# Substitutions in a nanobody designed against a DUF4325 domain-containing protein

Target, a DUF4325 domain-containing protein or one domain of it: MSKLKYDFAKEFTDTPGPRYKKLGSFSGEEFREILRDLLKRYEKIEIDGSGIRSSFSPSFLSEAFSPLCQEMGEEYFFDRVSLISSKNPKLKEKFEFYSKNLQ

Starting nanobody: EVQLVESGGGLVQPGGSLRLSCAASDYIVIIYRMGWYRQAPGKGREFVAAITYGGSTEYADSVKGRFTISRDNSKNTVYLQMNSLRAEDTAVYYCAAARGSSTVFDYWGQGTQVTVSS

Here is the predicted structure of the unmutated complex.
Amino acid sequence: MSKLKYDFAKEFTDTPGPRYKKLGSFSGEEFREILRDLLKRYEKIEIDGSGIRSSFSPSFLSEAFSPLCQEMGEEYFFDRVSLISSKNPKLKEKFEFYSKNLQ
Amino acid sequence: EVQLVESGGGLVQPGGSLRLSCAASDYIVIIYRMGWYRQAPGKGREFVAAITYGGSTEYADSVKGRFTISRDNSKNTVYLQMNSLRAEDTAVYYCAAARGSSTVFDYWGQGTQVTVSS
């Protein structure tokens, strides 16, 4: 079983962007596309958000994760995908909340 | 270590076309941004084009309308379609790749020669 530890700041951005690609770079929409492709290659993906210099906005989290969570179902999605931070222990809870709440 | 391998260079007449390819070997993580630079003898490296994973493109003014960058994310491969080639396009073309939001390209290919001559 393949598991990926994904360093969000190093591999994507240290300053998460807006909801949609048309609004700016490093958007939730763009990260969703990346995550969809990662899910084709890895059974479990742990996204490490510890390296960011800013924060994950609700709009970013909702756009990046909620469509996939809705598509896959909550139990299966959270079994395969997590977002954590050693510097922000509350990030996992925010991730789960906004993944379940299509905004 | 990521390796970038260019292909498609060669000799072409003015007004002609070439298509360059660059593949990244054995990548377990998606390469966010890929692009092309070129270097004529005795000159510094010059930006040509770049494309992000999501498809956003950027071109140097000197190539806009003649060159088109594209990518196949499933193969970690970037392409440069070069049309209406001119003598001034003669250079070694280098593939480049960058992680995430870095404006600095971290990985470079060995280059492929493009020569535009009658």

The site combined the target's helical residues Lys10 to Phe12 and Glu30 to Arg41 with nearby strands and loops. The nanobody's CDR1 lay against target Phe12, Phe26, Ile34 and Leu38, CDR2 met Glu30, Glu33 and Asp37, and CDR3 ran alongside Lys10 to Thr13.

All structures and binding outcomes were computed, and nothing was measured. Numbering is sequential along each chain, without an antibody scheme. Each mutant was made from, and compared with, the baseline, meaning the best design so far.

## I30L+T52N+R99F+S101N

This mutant was predicted to leave the nanobody less able to bind. Binder Ile30 had rested on target Ile34 and Leu38, Thr52 had hydrogen-bonded to Glu30, and Ser101 had bonded to Phe12 through the backbone. Replacing binder Arg99 removed a positive charge beside target Lys10, but no reliable placement emerged to show any benefit.

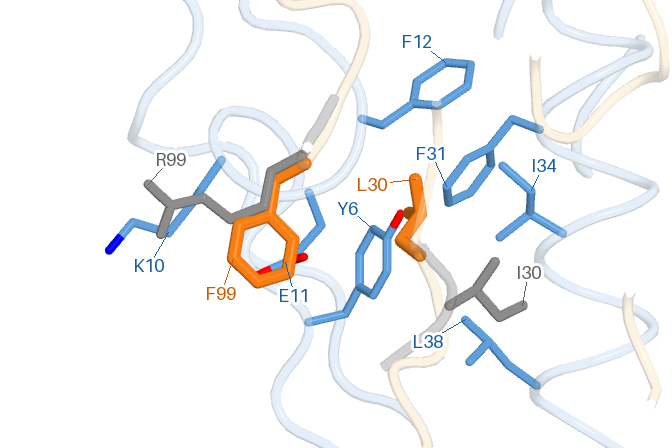
I30L and R99F on the baseline pose near target Lys10, Ile34 and Leu38, with old side chains gray, new ones orange and target residues blue. Only one of the repeated predictions is pictured each time, with dashes for its possible hydrogen bonds; the description keeps to bonds found in a majority of the models.

## R99E+G100N

With R99E+G100N, the computed verdict was impaired binding. Glutamate might have complemented target Lys10, but it could also have been repelled by Glu11, whose backbone had bonded to binder Gly100. The mutant's position was too uncertain to test either idea.

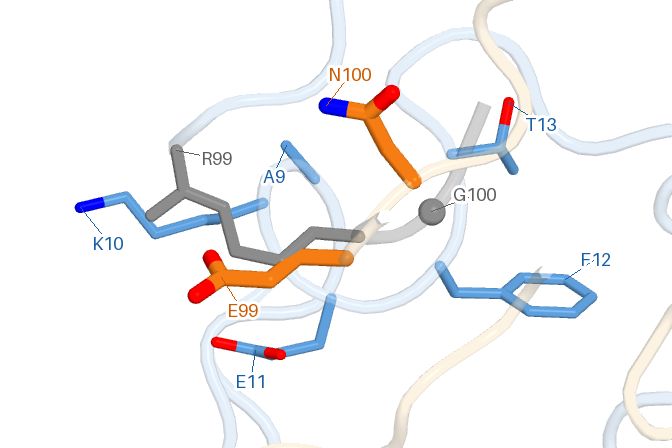
R99E and G100N on the baseline pose beside target Lys10 and Glu11.

## I28F+Y32F+T52H+Y53A

Once these substitutions were made, the nanobody was expected to bind worse, and it found no dependable pose. Binder Tyr32 and Thr52 had hydrogen-bonded to target Glu30, and Tyr53 to Asp37. Removing all those hydroxyls plausibly deprived the carboxylates of partners, though no single substitution could be blamed.

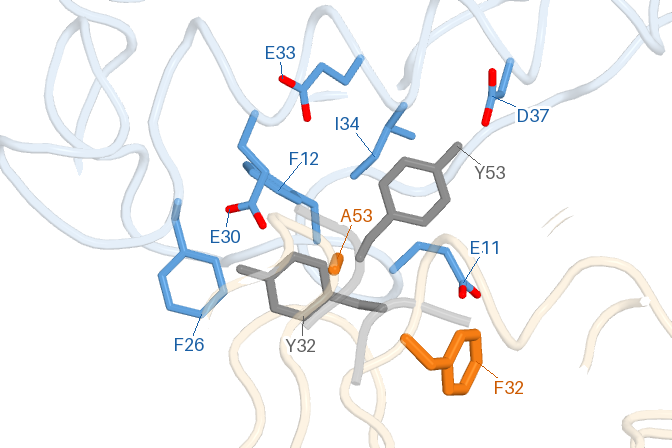
Y32F and Y53A on the baseline pose near target Phe12, Glu30 and Asp37.

## G100E+S101G

For this mutant, predicted binding strength shrank. Binder Gly100 and Ser101 had paired backbone to backbone with target Glu11 and Phe12. No firm pose remained, perhaps because glutamate crowded this close approach or the new glycine loosened the loop.

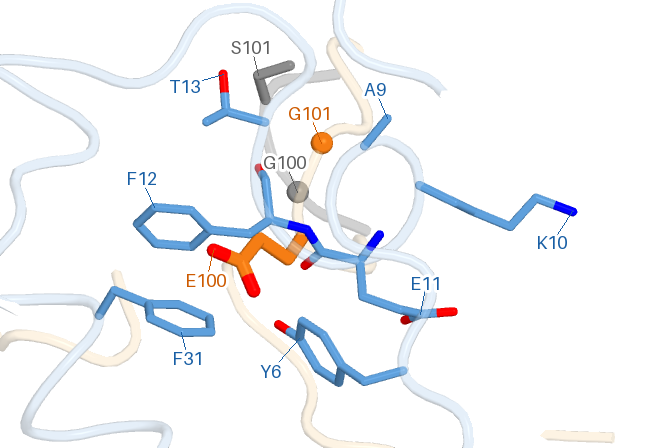
G100E and S101G on the baseline pose beside target Glu11, Phe12 and Thr13.

## G54Y+S101F

G54Y+S101F was modelled as binding less tightly than the baseline. Binder Gly54 had bonded through its backbone to target Glu30, and Ser101 had nestled against Thr13 and Phe26. Aromatic rings may have been too large here, although the model could not place the mutant convincingly.

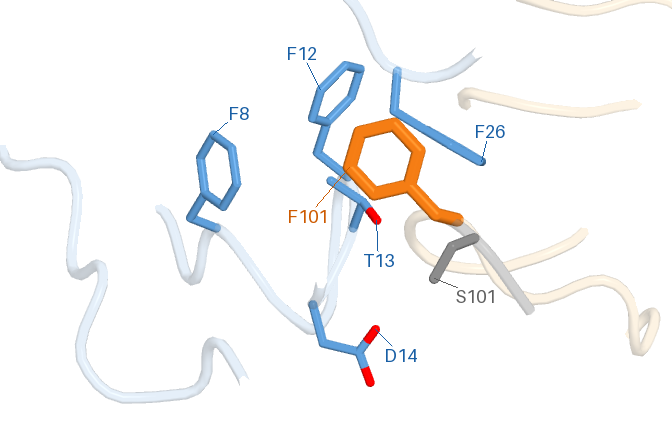
S101F on the baseline pose near target Phe12, Thr13 and Phe26.

## Y32M+Y53D

This pair was thought to weaken binding, and it left the pose unresolved. Methionine could not reproduce binder Tyr32's combination of a ring against target Phe12 and Phe26 and a hydroxyl for Glu30. Aspartate at binder position 53 would also have brought negative charge toward target Glu33 and Asp37.

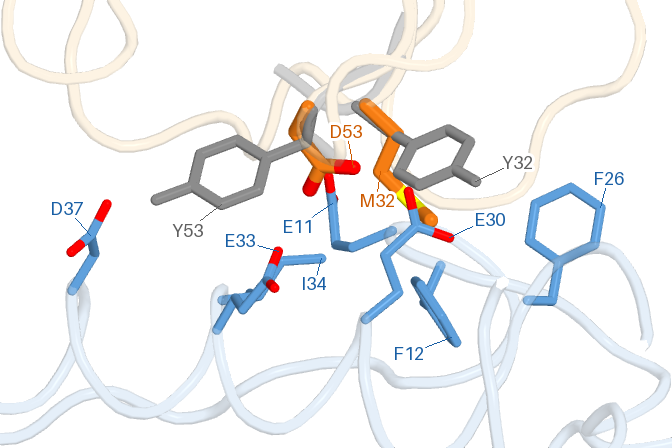
Y32M and Y53D on the baseline pose near target Phe26, Glu30, Glu33 and Asp37.

## I28T+I30P

With I28T+I30P, the computed verdict was a large improvement, and this mutant became the baseline. Binder Thr28 kept the backbone hydrogen bond to target Tyr42. Pro30 lay against target Asp37 and Leu38, where isoleucine had touched Ile34 and Leu38. Binder Val29 also reached Leu38, while Tyr53 lost its contact with Asp37.

These shifts did not clearly explain so large a gain. Proline restricts the backbone and may have held CDR1 in a suitable shape, but its effect was not separated from threonine's.

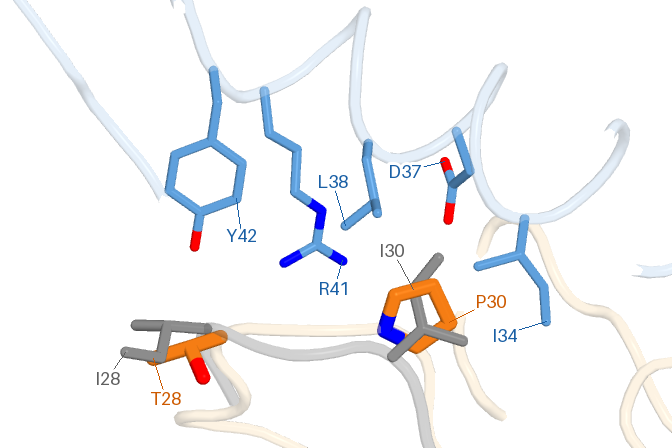
I28T and I30P near target Asp37, Leu38 and Tyr42.

## Y27L+Y32V+G100I+S101I

After these substitutions, the nanobody was expected to bind far worse. Binder Tyr27 had leaned on target Arg41 and bonded to it through the backbone. The mutant also gave up Tyr32's ring and hydroxyl and put branched side chains into the backbone-paired stretch of CDR3. With no trustworthy pose, the causes could not be separated.

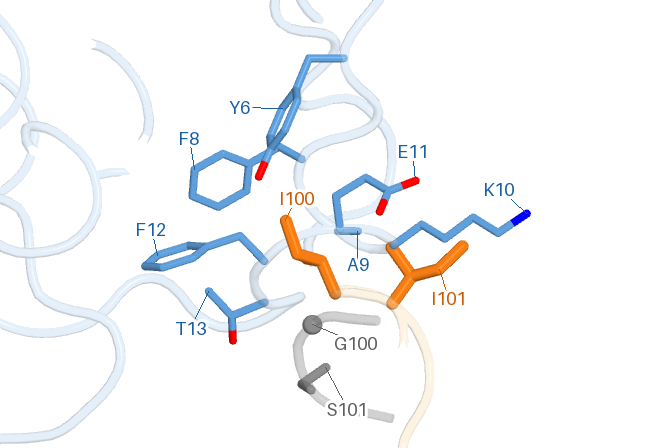
G100I and S101I on the baseline pose beside target Glu11, Phe12 and Thr13.

## V29I+G100I

Predicted binding strength fell sharply for V29I+G100I, and no convincing placement survived. Binder Val29 had fitted among target Leu4, Tyr6, Glu11 and Leu38. Isoleucine's extra carbon might have overfilled that space, or the bulk at position 100 might have obstructed the backbone pairing with Glu11.

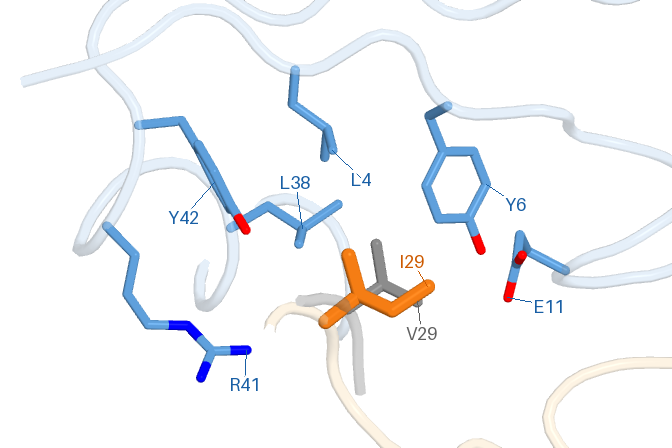
V29I among target Leu4, Tyr6, Glu11 and Leu38.

## Y27N+R33T+G54S+D106S

This mutant was modelled as binding more tightly, and all its substitutions were carried into a new baseline. Binder Ser54 touched and hydrogen-bonded to target Glu30, where glycine had offered only its backbone. A small hydroxyl-bearing residue plausibly suited that carboxylate. Binder Asn27 kept the backbone bond to Arg41 without tyrosine's packing, and positions 33 and 106 had no consistent target contact before or after.

Elsewhere, binder Thr28 gained a backbone bond to Arg41, and Tyr53 bonded to Asp37 and the backbone of Glu33. Binder Val29 and Pro30 eased away from Leu38, and Tyr32 from Ile34. Hydrogen bonding appeared to outweigh the lost packing, but the credit belonged to the whole set.

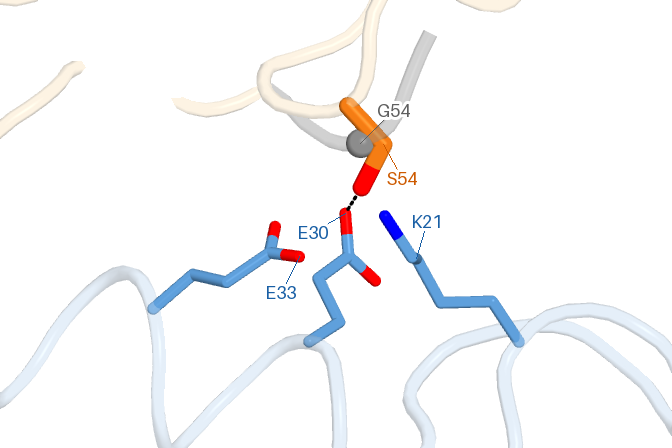
G54S near target Lys21, Glu30 and Glu33.

## T28W+V29D

T28W+V29D was predicted to leave the nanobody much less able to bind, with no settled pose. Tryptophan may have disturbed binder Thr28's backbone bonds to target Arg41 and Tyr42. Aspartate at position 29 would have put a charge against nonpolar Leu4, the Tyr6 ring and acidic Glu11.

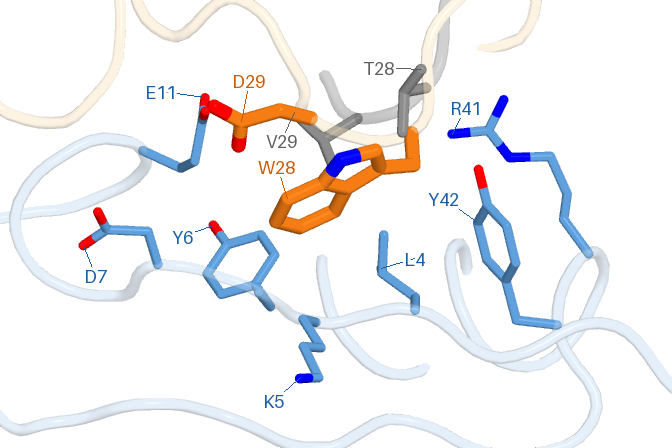
T28W and V29D on the baseline pose near target Leu4, Tyr6, Glu11 and Tyr42.

## N27Y+Y53F+S56D+V104E

Here the computed verdict was severe impairment. Binder Phe53 still lay against target Glu33 and Ile34 but lacked tyrosine's hydrogen bonds to Glu33 and Asp37. The restored Tyr27 only grazed target Arg41, and both it and Thr28 went without backbone bonds to that residue. Binder Val29 regained Leu38, while Asp56 and Glu104 made no lasting contacts.

Packing therefore seemed a poor replacement for hydrogen bonds, although added negative charge near an acidic face could also have contributed.

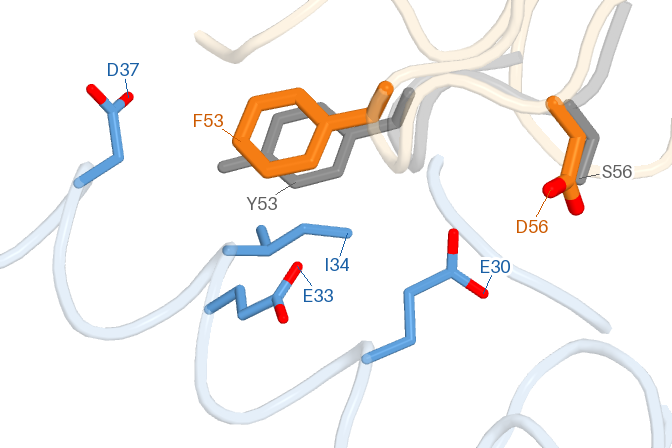
Y53F and S56D near target Glu30, Glu33, Ile34 and Asp37.

## N27F+P30L+Y32L+S54G

With these substitutions made, the nanobody was expected to bind much worse and could not be placed reliably. Binder Tyr32 and Ser54, both hydrogen-bonded to target Glu30, lost their hydroxyls. Pro30 had only brushed target Glu11 and Leu38, so any cost of replacing it more likely involved loop shape.

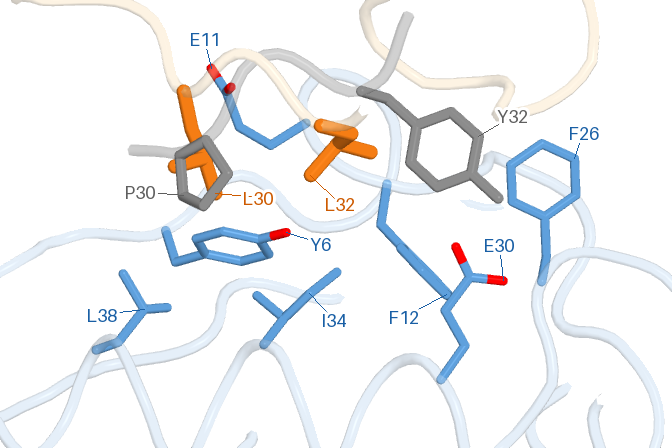
P30L and Y32L near target Phe12, Phe26, Glu30 and Leu38.

## V29L+P30M+Y32P+S54N

For this mutant, predicted binding strength dropped steeply, and the pose was indeterminate. Moving proline from binder position 30 to 32 may have reshaped CDR1, and it removed the ring that had met target Phe12 and Phe26. The larger residues at positions 29 and 54 were further possible causes.

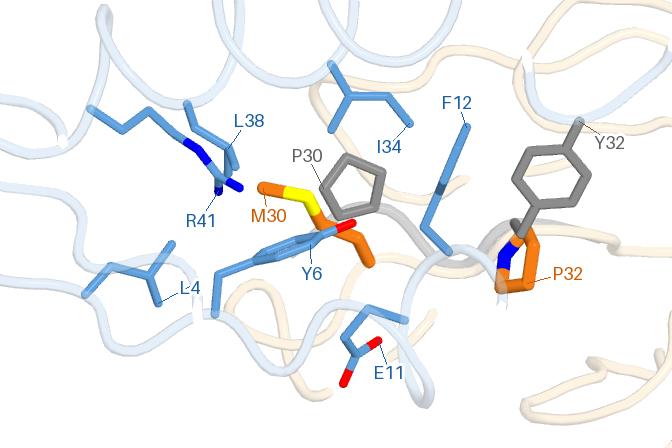
P30M and Y32P on the baseline pose near target Phe12, Ile34 and Leu38.

## P30F+G100F

P30F+G100F was modelled as binding far less tightly, without a credible pose. Binder Gly100 had bonded to the backbones of target Lys10 and Glu11, an approach that probably left little room for a ring. Losing Pro30's constraint on CDR1 could equally have mattered.

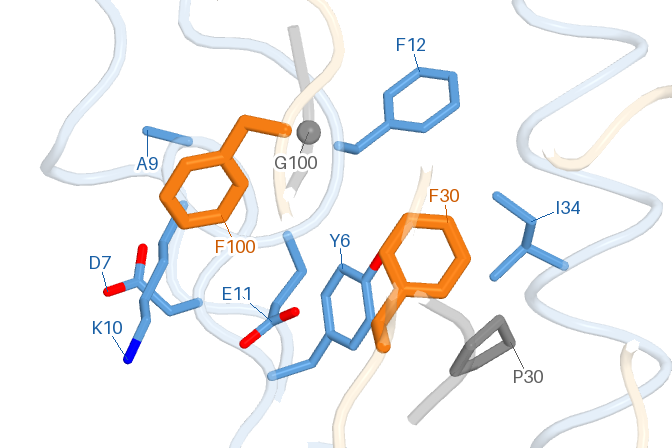
P30F and G100F on the baseline pose near target Lys10, Glu11 and Ile34.

## N27H+Y53P

This pair was thought to weaken binding greatly, and the placement was again doubtful. Proline could supply neither binder Tyr53's broad contact with target Glu33 and Ile34 nor its hydroxyl for Asp37. Histidine might separately have disturbed position 27's backbone bond to target Arg41.

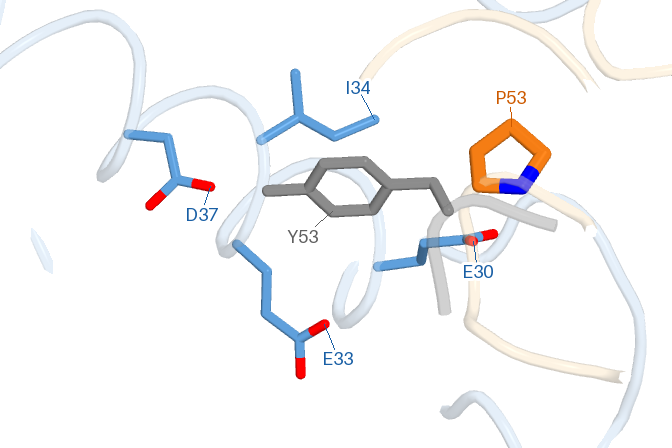
Y53P on the baseline pose near target Glu33, Ile34 and Asp37.

## The final design and the target's preferences

The best design carried Y27N+I28T+I30P+R33T+G54S+D106S. It was predicted to bind far better than the starting nanobody, with moderate confidence in its interface.

Final nanobody: EVQLVESGGGLVQPGGSLRLSCAASDNTVPIYTMGWYRQAPGKGREFVAAITYSGSTEYADSVKGRFTISRDNSKNTVYLQMNSLRAEDTAVYYCAAARGSSTVFSYWGQGTQVTVSS

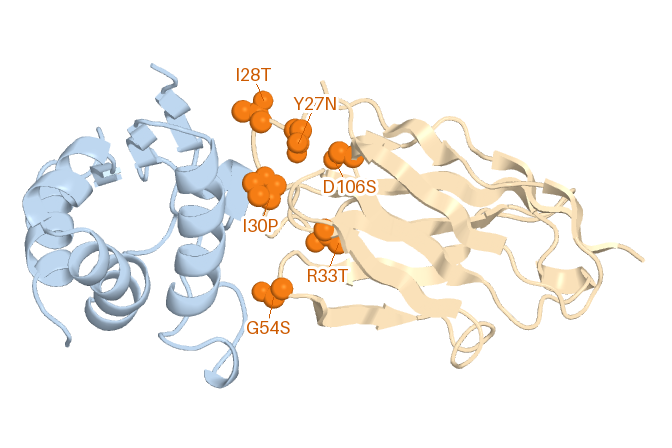
The final complex, with the target pale blue, the nanobody pale orange and side chains that differ from the start as orange spheres.

No substitution was tested alone, so preferences at single positions remained inferences. In CDR1, the predictions favored Asn27 and Thr28, whose backbones engaged target Arg41 and Tyr42, compact nonpolar Val29 against Leu4 and Tyr6, and proline at position 30. Binder Tyr32 supplied both a ring for target Phe12 and Phe26 and a hydroxyl for Glu30.

In CDR2, they favored hydroxyls facing the acidic helix, with binder Tyr53 at target Glu33 and Asp37 and Ser54 at Glu30. In CDR3, they favored small residues, Gly100 and Ser101, pairing with the target backbone from Lys10 to Phe12. Binder Arg99 formed a salt bridge with target Glu11 despite lying near Lys10.

The predictions disfavored combinations that replaced Tyr32 or Tyr53, enlarged positions 29, 100 or 101, gave up Pro30, or brought negative charge toward the target's carboxylates.